# Designing a nanobody against a DUF3310 protein

The target is a bacterial DUF3310 domain-containing protein.

Target sequence: MTDMVNAPDHYRGHASGVECIEIAEHMPFTIGSAFKYVYRRNDKWNTLEDLRKSAWYLRRHIASGLDDVWTGGWNAVHASSQLLKVITHEPAGDVRIFYSSILANDPRAALAAIEREIARVEAIAS

Starting nanobody, numbered sequentially rather than by an antibody scheme: QVQLQESGGGLVQAGGSLRLSCAASGNISGIYMMGWYRQAPGKEREFVAAINSDGQTYYADSVKGRFTISRDNAKNTVYLQMNSLKPEDTAVYYCASILRGYWGQGTQVTVSS

This is the structural model for those sequences.
């Protein structure tokens, strides 16, 4: 029995209940993509692939010479409050560090966190 | 061009209290959210608490109920009241202008058992 008949259950997203778009739409495309892949990494069968895609987008962002992970001066107060809900409902670990690094406008710390999470997931799969 | 200066760290016995302060100066327009992160030896810097411009507060599970973040907008200062301190709270505490990516130099908090 599958969920195809019932459509994707948006209530089964992150434990915080926050919709990805509420946060990602206030980010540059590269950061929003990186965030999306982490946020939805368990919605599909390819968690490790999604983490690698997130890292790729973060590396591309950093290589562009742009440090900011938020677009514009702040109509994103709501989005940052939503990200705080995500952080406080995320178990301790490198994914929480990723979210809290994004919140702090620190894309390099966010990338390092994703790289550690990839290593952790790879170790489990071996 | 934002300077954040922490103060109030130190050595305290387990069960004790400390109050950290973070004064913001410089081009502080557009600073809507302030917070505290901490870094214990050999660990990554982790989120502790945040307060937004509306006064809404957020806490990591490990400190909820023991720590209180507050803000004095007239002084451009954010406070972290730390009660019931435990040895695992030992860390360098950093003040952050969350959305702007500015950090203080850090203040050491050491909780002896």
């Amino acid at each position: 029995m599958t969920d195809m008949v019932n459509a994707p259950d948006h209530y089964r997203g992150h434990a915080s209940g926050v919709e990805c778009i509420e946060i990602a739409e206030h980010m540059p495309f590269t950061i929003g993509s990186a965030f999306k892949y982490v946020y939805r990494r368990n919605d599909k069968w390819n968690t490790l692939e999604d983490l690698r895609k997130s890292a790729w987008y973060l590396r591309r962002h950093i290589a562009s010479g742009l440090d900011d992970v938020w677009t514009g001066g702040w109509n994103a107060v709501h989005a940052s409050s939503q990200l705080l809900k995500v952080i406080t409902h995320e178990p301790a670990g490198d994914v929480r560090i990723f979210y809290s690094s994004i919140l702090a406008n620190d894309p390099r710390a966010a990338l390092a966190a994703i790289e550690r999470e990839i290593a952790r997931v790879e170790a489990i799969a071996s | 061009q934002v300077q954040l200066q922490e103060s109030g760290g130190g050595l305290v016995q387990a069960g004790g209290s400390l109050r950290l302060s973070c004064a913001a100066s410089g081009n502080i327009s557009g600073i809507y959210m302030m917070g505290w992160y901490r870094q214990a030896p050999g660990k990554e810097r982790e989120f502790v608490a945040a307060i937004n411009s509306d006064g809404q507060t957020y806490y990591a599970d490990s400190v909820k109920g023991r720590f209180t973040i507050s803000r004095d907008n007239a002084k451009n200062t954010v406070y972290l009241q730390m009660n019931s301190l435990k040895p695992e709270d030992t860390a360098v505490y950093y003040c952050a202008s969350i959305l702007r990516g500015y950090w203080g130099q850090g203040t050491q908090v050491t909780v002896s058992s």

Every complex here is a computer model, and every binding outcome is a prediction rather than a measurement.

## CDR2, CDR3 and the target's helices

Q: The first candidate changes Asn52 to Pro in the nanobody's CDR2, where Asn52 hydrogen-bonds to the target's Ser81. Is predicted binding increased, decreased or unchanged?

A: Increased, so this becomes the template, the best design so far and the base for further mutations. Pro52 gives up the hydrogen bond and rests against the target's Leu84, while the binder's Tyr58 loses touch with Ser81. A nonpolar ring beside a leucine may be worth more than the polar contact.

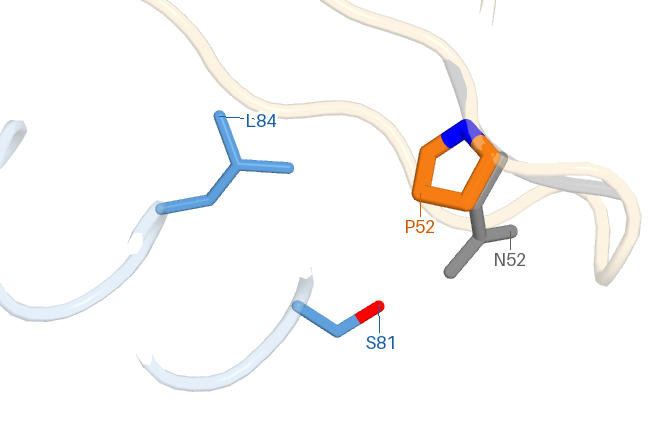
Asn52 to Pro near the target's Ser81 and Leu84, with the old side chain gray, the new one orange and target residues blue. In every panel, a dashed line is a polar contact in that particular model; a bond that most other predictions lack is treated as absent in the text.

Q: In CDR3, Ile98 lies against the target's Leu103. What is the verdict on Ile98 to Trp?

A: Detrimental in the model, so the template stays. Trp98 reaches the target's Ala104 as well as Leu103, but the binder's Leu99 loses contact with Ser80. The bulky ring probably crowds its neighbor out of place.

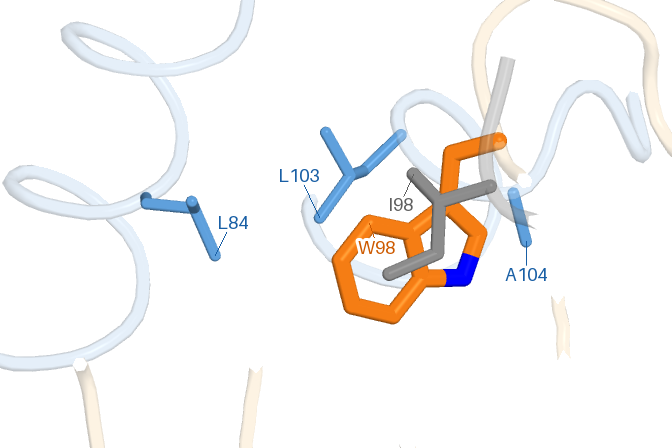
Ile98 to Trp, with the target's Leu84, Leu103 and Ala104.

Q: Tyr58 in CDR2 touches the target's Leu84, and Leu99 in CDR3 touches its Trp70 and Ser80. Does combining Tyr58 to Ser with Leu99 to Arg weaken or strengthen the modeled association?

A: It weakens it greatly, and neither is kept. Ser58 still meets Leu84. Arg99 leaves Ser80, contacts Trp70, Gly73 and Ala76, and hydrogen-bonds to the backbones of Gly73 and Leu103. Losing a ring or placing a charge among nonpolar residues could each be costly, and this pair cannot separate them.

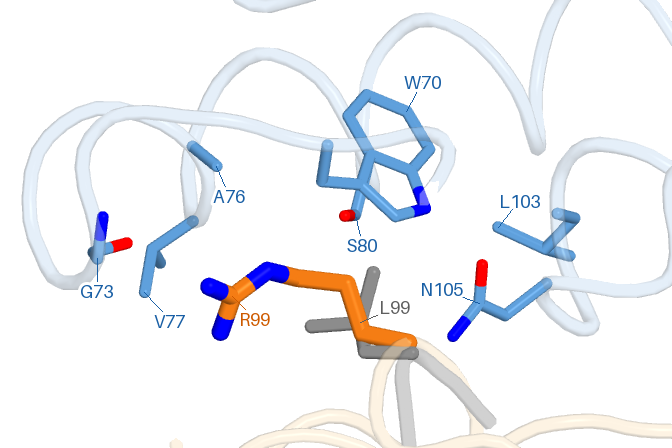
Leu99 to Arg among the target's Trp70, Gly73, Ala76, Val77, Ser80, Leu103 and Asn105.

## Around the target's Val77, Ser80 and Leu84

Q: Tyr32 in CDR1 leans on the target's Val77. Going by the prediction, would I regret ordering Tyr32 to Asn?

A: Not really; predicted binding is about the same, and the template keeps Tyr32. Asn32 also touches Val77, and elsewhere the binder's Asp61 forms a salt bridge with the target's Arg96. This position does not seem to need a ring.

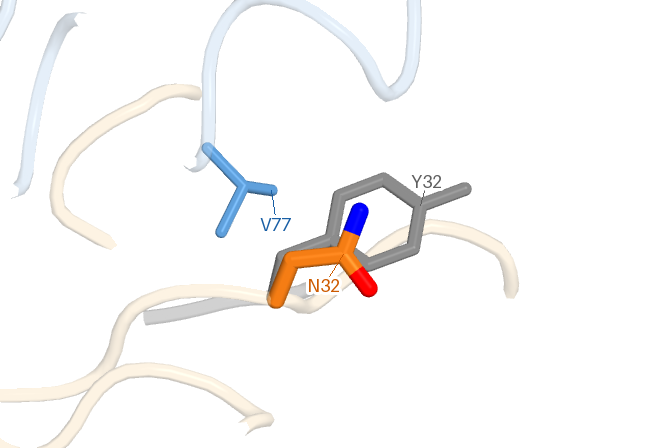
Tyr32 to Asn beside the target's Val77.

Q: Next comes Tyr58 to Glu alone, replacing the ring that meets the target's Leu84. How does the candidate compare with the template?

A: It is predicted to bind far worse and is dropped. Glu58 touches Leu84 and also reaches Thr88, but a carboxylate is likely a poor substitute for a broad aromatic face against a leucine.

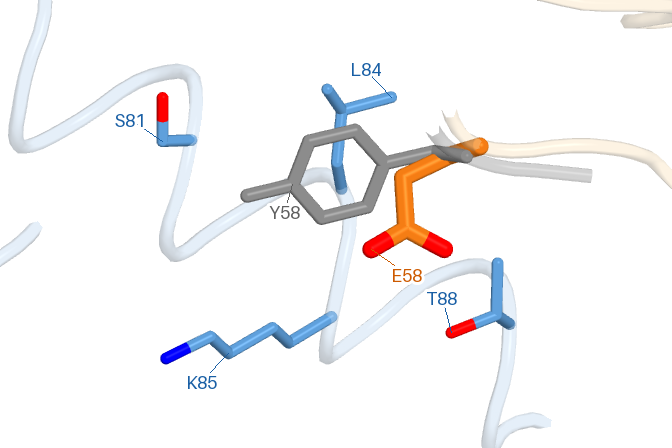
Tyr58 to Glu, with the target's Ser81, Leu84, Lys85 and Thr88.

Q: This candidate pairs Tyr58 to Leu, opposite the target's Leu84, with Leu99 to Ile, opposite its Trp70 and Ser80. Does predicted binding rise, fall or hold?

A: It falls sharply, and the template stands. The model finds no reliable placement for the binder, so there are no new contacts to interpret. Both replacements are hydrophobic, suggesting that shape matters too at one or both positions.

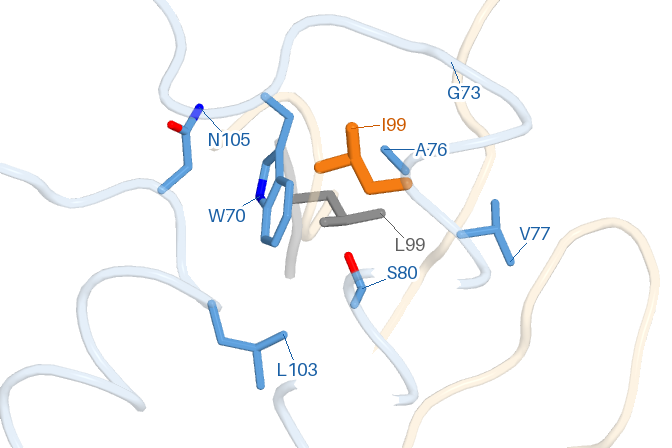
Leu99 to Ile, with the target's Trp70, Gly73, Ala76, Val77, Ser80, Leu103 and Asn105.

Q: Met33 in CDR1 contacts the target's Ser80 and Leu84, while Leu99 contacts its Trp70 and Ser80. What is the verdict on Met33 to Ile together with Leu99 to Met?

A: Predicted to be beneficial, and both enter the template. Ile33 preserves the old contacts. Met99 adds Ala76 and Val77, and its backbone hydrogen-bonds to that of the target's Leu103. A long, flexible methionine may follow this surface better, though the credit belongs to the pair.

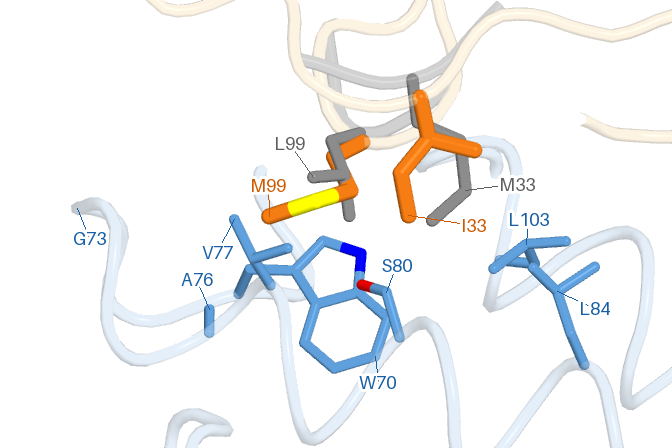
Leu99 to Met and Met33 to Ile, with the target's Trp70, Gly73, Ala76, Val77, Ser80, Leu84 and Leu103.

Q: Tyr58 still sits against the target's Leu84, and Ile98 against its Leu103. Does Tyr58 to Thr plus Ile98 to Phe loosen or tighten the modeled association?

A: It loosens it severely, leaving the binder's position uncertain, and both are discarded. Removing the ring at 58 and adding one at 98 each echo an earlier setback, so either could be responsible.

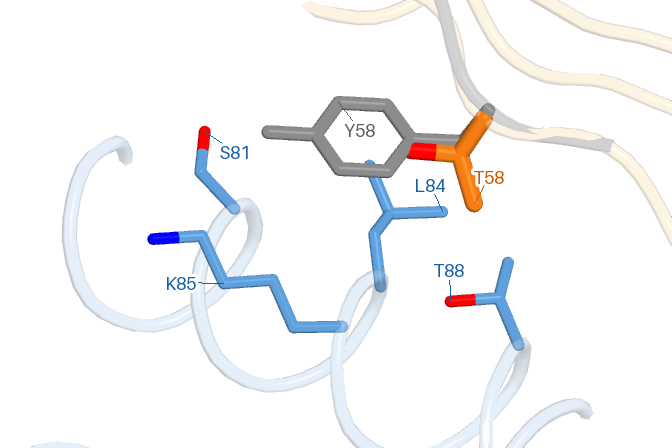
Tyr58 to Thr, overlaid on the earlier design's pose, with the target's Ser81, Leu84, Lys85 and Thr88.

Q: Tyr58 to Asn puts a small, neutral amide in place of the ring facing the target's Leu84. Would I regret ordering it?

A: Probably; predicted binding gets much worse, and Tyr58 stays. No trustworthy complex emerges. Since asparagine is uncharged, the trouble with glutamate was probably more than its charge, and the missing ring is the common factor.

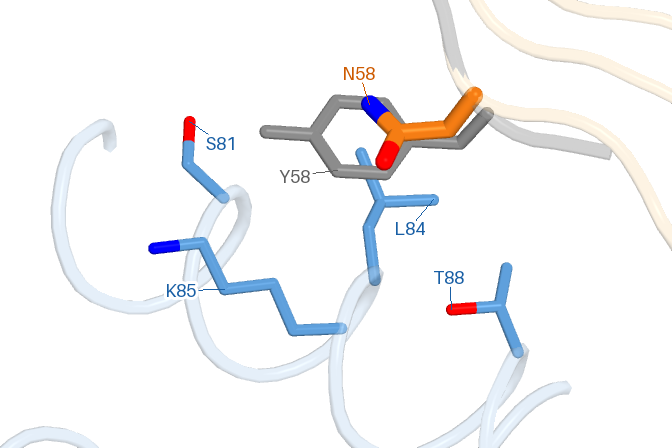
Tyr58 to Asn, with the target's Ser81, Leu84, Lys85 and Thr88.

## The target's Leu103 and Leu84 patches

Q: Ile98 to Leu moves the branch point of the side chain touching the target's Leu103. How does this candidate measure up to the template?

A: It is predicted to bind better and becomes the new template. Leu98 contacts both Leu103 and Ala104, although the binder's Met99 slips off Val77. Tryptophan also reached Ala104, so the advantage likely lies in getting there with little bulk.

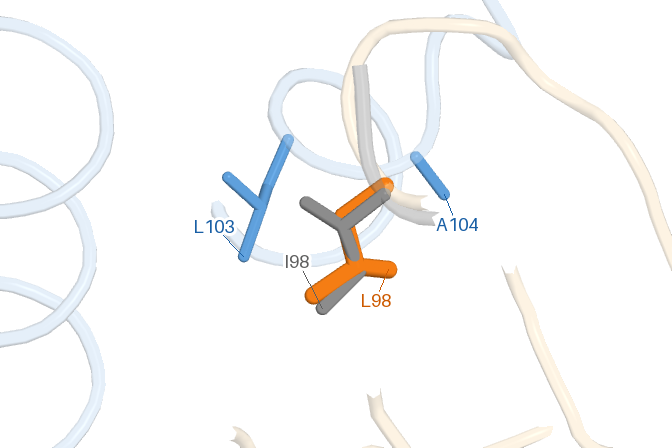
Ile98 to Leu beside the target's Leu103 and Ala104.

Q: Tyr58 to Trp enlarges the ring that meets the target's Leu84. Is predicted binding higher, lower or level?

A: About level, so tyrosine remains. Trp58 spreads across Ser81, Leu84 and Lys85 without a clear gain. It is the only replacement here to hold its ground, which supports the idea that this position needs a large aromatic.

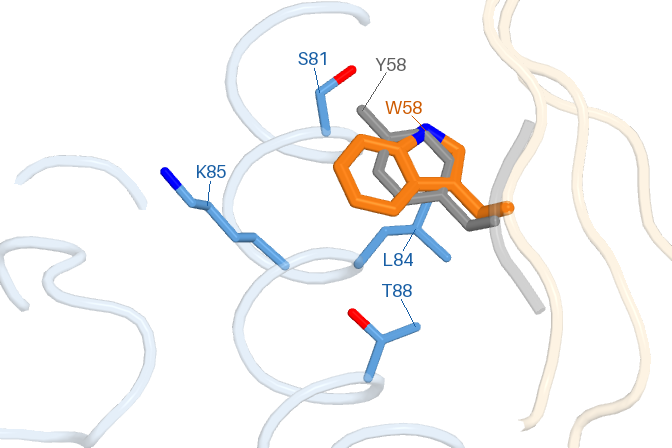
Tyr58 to Trp, with the target's Ser81, Leu84, Lys85 and Thr88.

Q: Ala50 in CDR2 also touches the target's Leu84. What is the verdict on Ala50 to Val?

A: Strongly detrimental in the model, and it is not kept. Val50 still touches Leu84, but the binder's Ile33 and Phe47 both lose it, while Tyr58 picks up Thr88. The extra methyl groups seem to prop apart a snug cluster.

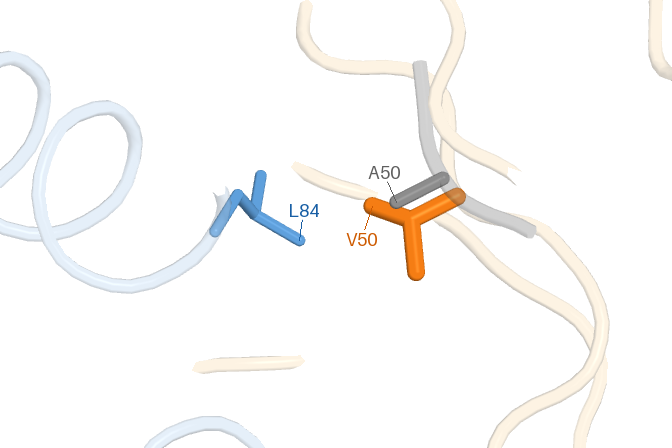
Ala50 to Val against the target's Leu84.

Q: Leu98 rests on the target's Leu103 and Ala104. Does Leu98 to Arg weaken or strengthen the predicted association?

A: It weakens it badly, so Leu98 stays. Arg98 contacts Trp70 and Leu103 and hydrogen-bonds to Ser80, while the binder's Met99 loses Trp70, Ala76 and Ser80. The long, charged side chain appears to take over its neighbor's space, and the new hydrogen bond does not compensate.

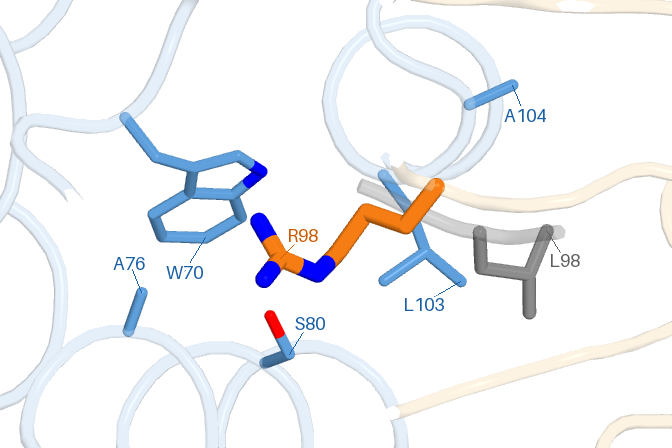
Leu98 to Arg, with the target's Trp70, Ala76, Ser80, Leu103 and Ala104.

## Along the target's Val77 helix and Asn105 loop

Q: Tyr32 touches the target's Val77. Met99 touches its Trp70, Ala76 and Ser80, with backbone hydrogen bonds to Leu103 and Asn105. Would I regret ordering Tyr32 to Phe with Met99 to Gly?

A: Probably; predicted binding gets worse, and neither carries forward. Phe32 keeps Val77, but Gly99 retains only the backbone bond to Leu103. Position 32 tolerated a more drastic swap earlier, so the missing methionine is the likelier cause, though it is not tested alone.

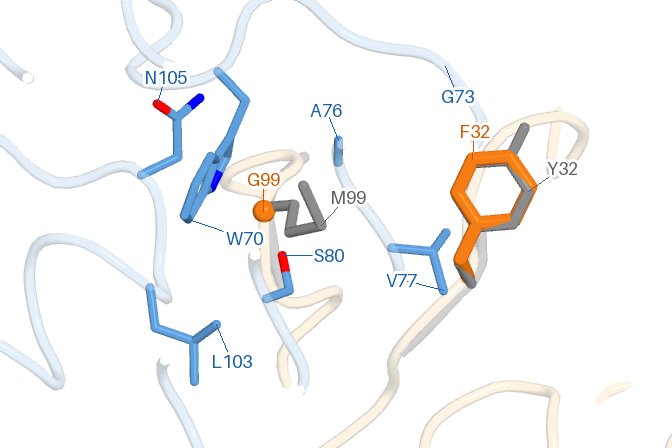
Met99 to Gly and Tyr32 to Phe, with the target's Trp70, Gly73, Ala76, Val77, Ser80, Leu103 and Asn105.

Q: Ile33 contacts the target's Ser80 and Leu84, and Pro52 also contacts Leu84. With Ile33 to Thr and Pro52 to Leu, how does the candidate compare with the template?

A: It is predicted to bind comparably, so the template is unchanged. Both positions leave Leu84: Thr33 hydrogen-bonds to Ser80, and Leu52 meets Val77 and Ser81. The binder's Met99 also loses its bond to Asn105. The gains and losses may simply cancel.

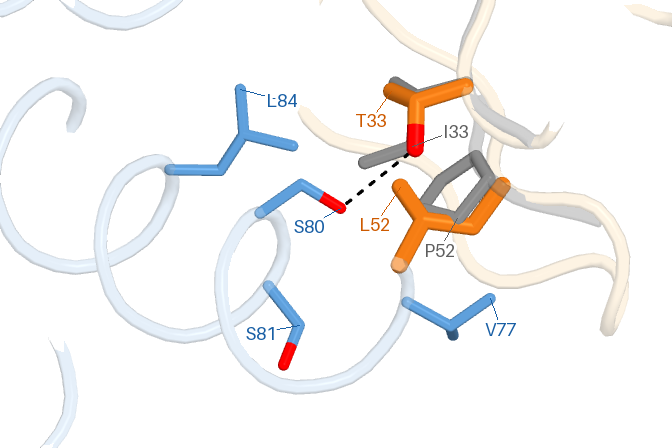
Pro52 to Leu and Ile33 to Thr, with the target's Val77, Ser80, Ser81 and Leu84.

Q: Gly101 in CDR3 only grazes the target's Ala104 and Asn105. With Gly101 to Asn, is predicted binding increased, decreased or unchanged?

A: Decreased, and glycine stays. Asn101 lies against Asn105 and hydrogen-bonds to its backbone, while the binder's Tyr58 gains Thr88. These contacts do not explain the decline; perhaps the loop needs glycine's flexibility.

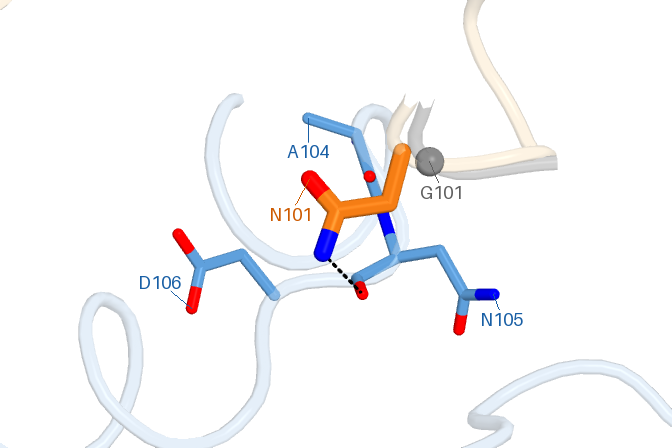
Gly101 to Asn near the target's Ala104, Asn105 and Asp106.

## What this target wants

The best design carries Met33 to Ile, Asn52 to Pro, Ile98 to Leu and Leu99 to Met. It is predicted to bind far better than the starting nanobody, and its interface is modeled with confidence.

Final sequence: QVQLQESGGGLVQAGGSLRLSCAASGNISGIYIMGWYRQAPGKEREFVAAIPSDGQTYYADSVKGRFTISRDNAKNTVYLQMNSLKPEDTAVYYCASLMRGYWGQGTQVTVSS

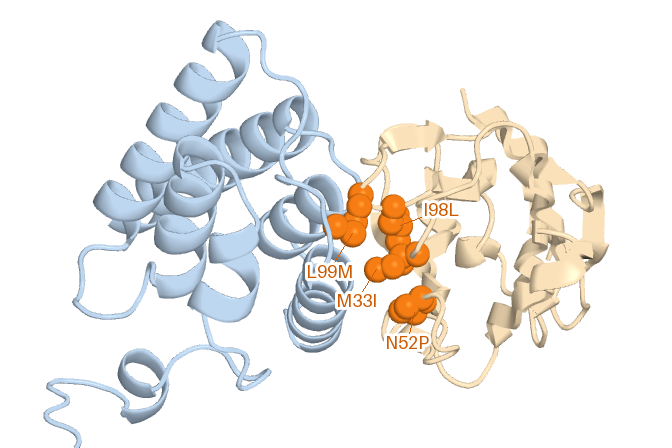
The final complex, with the target pale blue, the binder pale orange and the side chains that differ from the start as orange spheres.

The predictions favor a close, largely nonpolar fit around the target's Leu84, made by the binder's Ile33, Phe47, Ala50, Pro52 and Tyr58. Position 50 seems to need a small side chain, and 58 a large aromatic. Proline beats asparagine at 52, while the pair Thr33 and Leu52 is an even trade. Position 32, beside the target's Val77, looks tolerant.

In CDR3, they favor leucine at 98 against the target's Leu103 and Ala104, and glycine at 101. The best design also lays Met99 across the target's Trp70, Ala76 and Ser80, though methionine's benefit is seen only alongside Ile33.

The framework supplies contacts that no candidate mutates. The binder's Tyr37 hydrogen-bonds to the backbone of the target's Ser100, and Trp103 touches the target's Ala104. The binder's Glu44 and Asp61 form salt bridges with the target's Arg116 and Arg96, respectively.

The predictions argue against removing the ring at 58, adding bulk at 50, placing tryptophan or arginine at 98, and probably stripping the side chain from 99. A new contact or hydrogen bond is no guarantee of better predicted binding, especially when it displaces a well-fitted neighbor.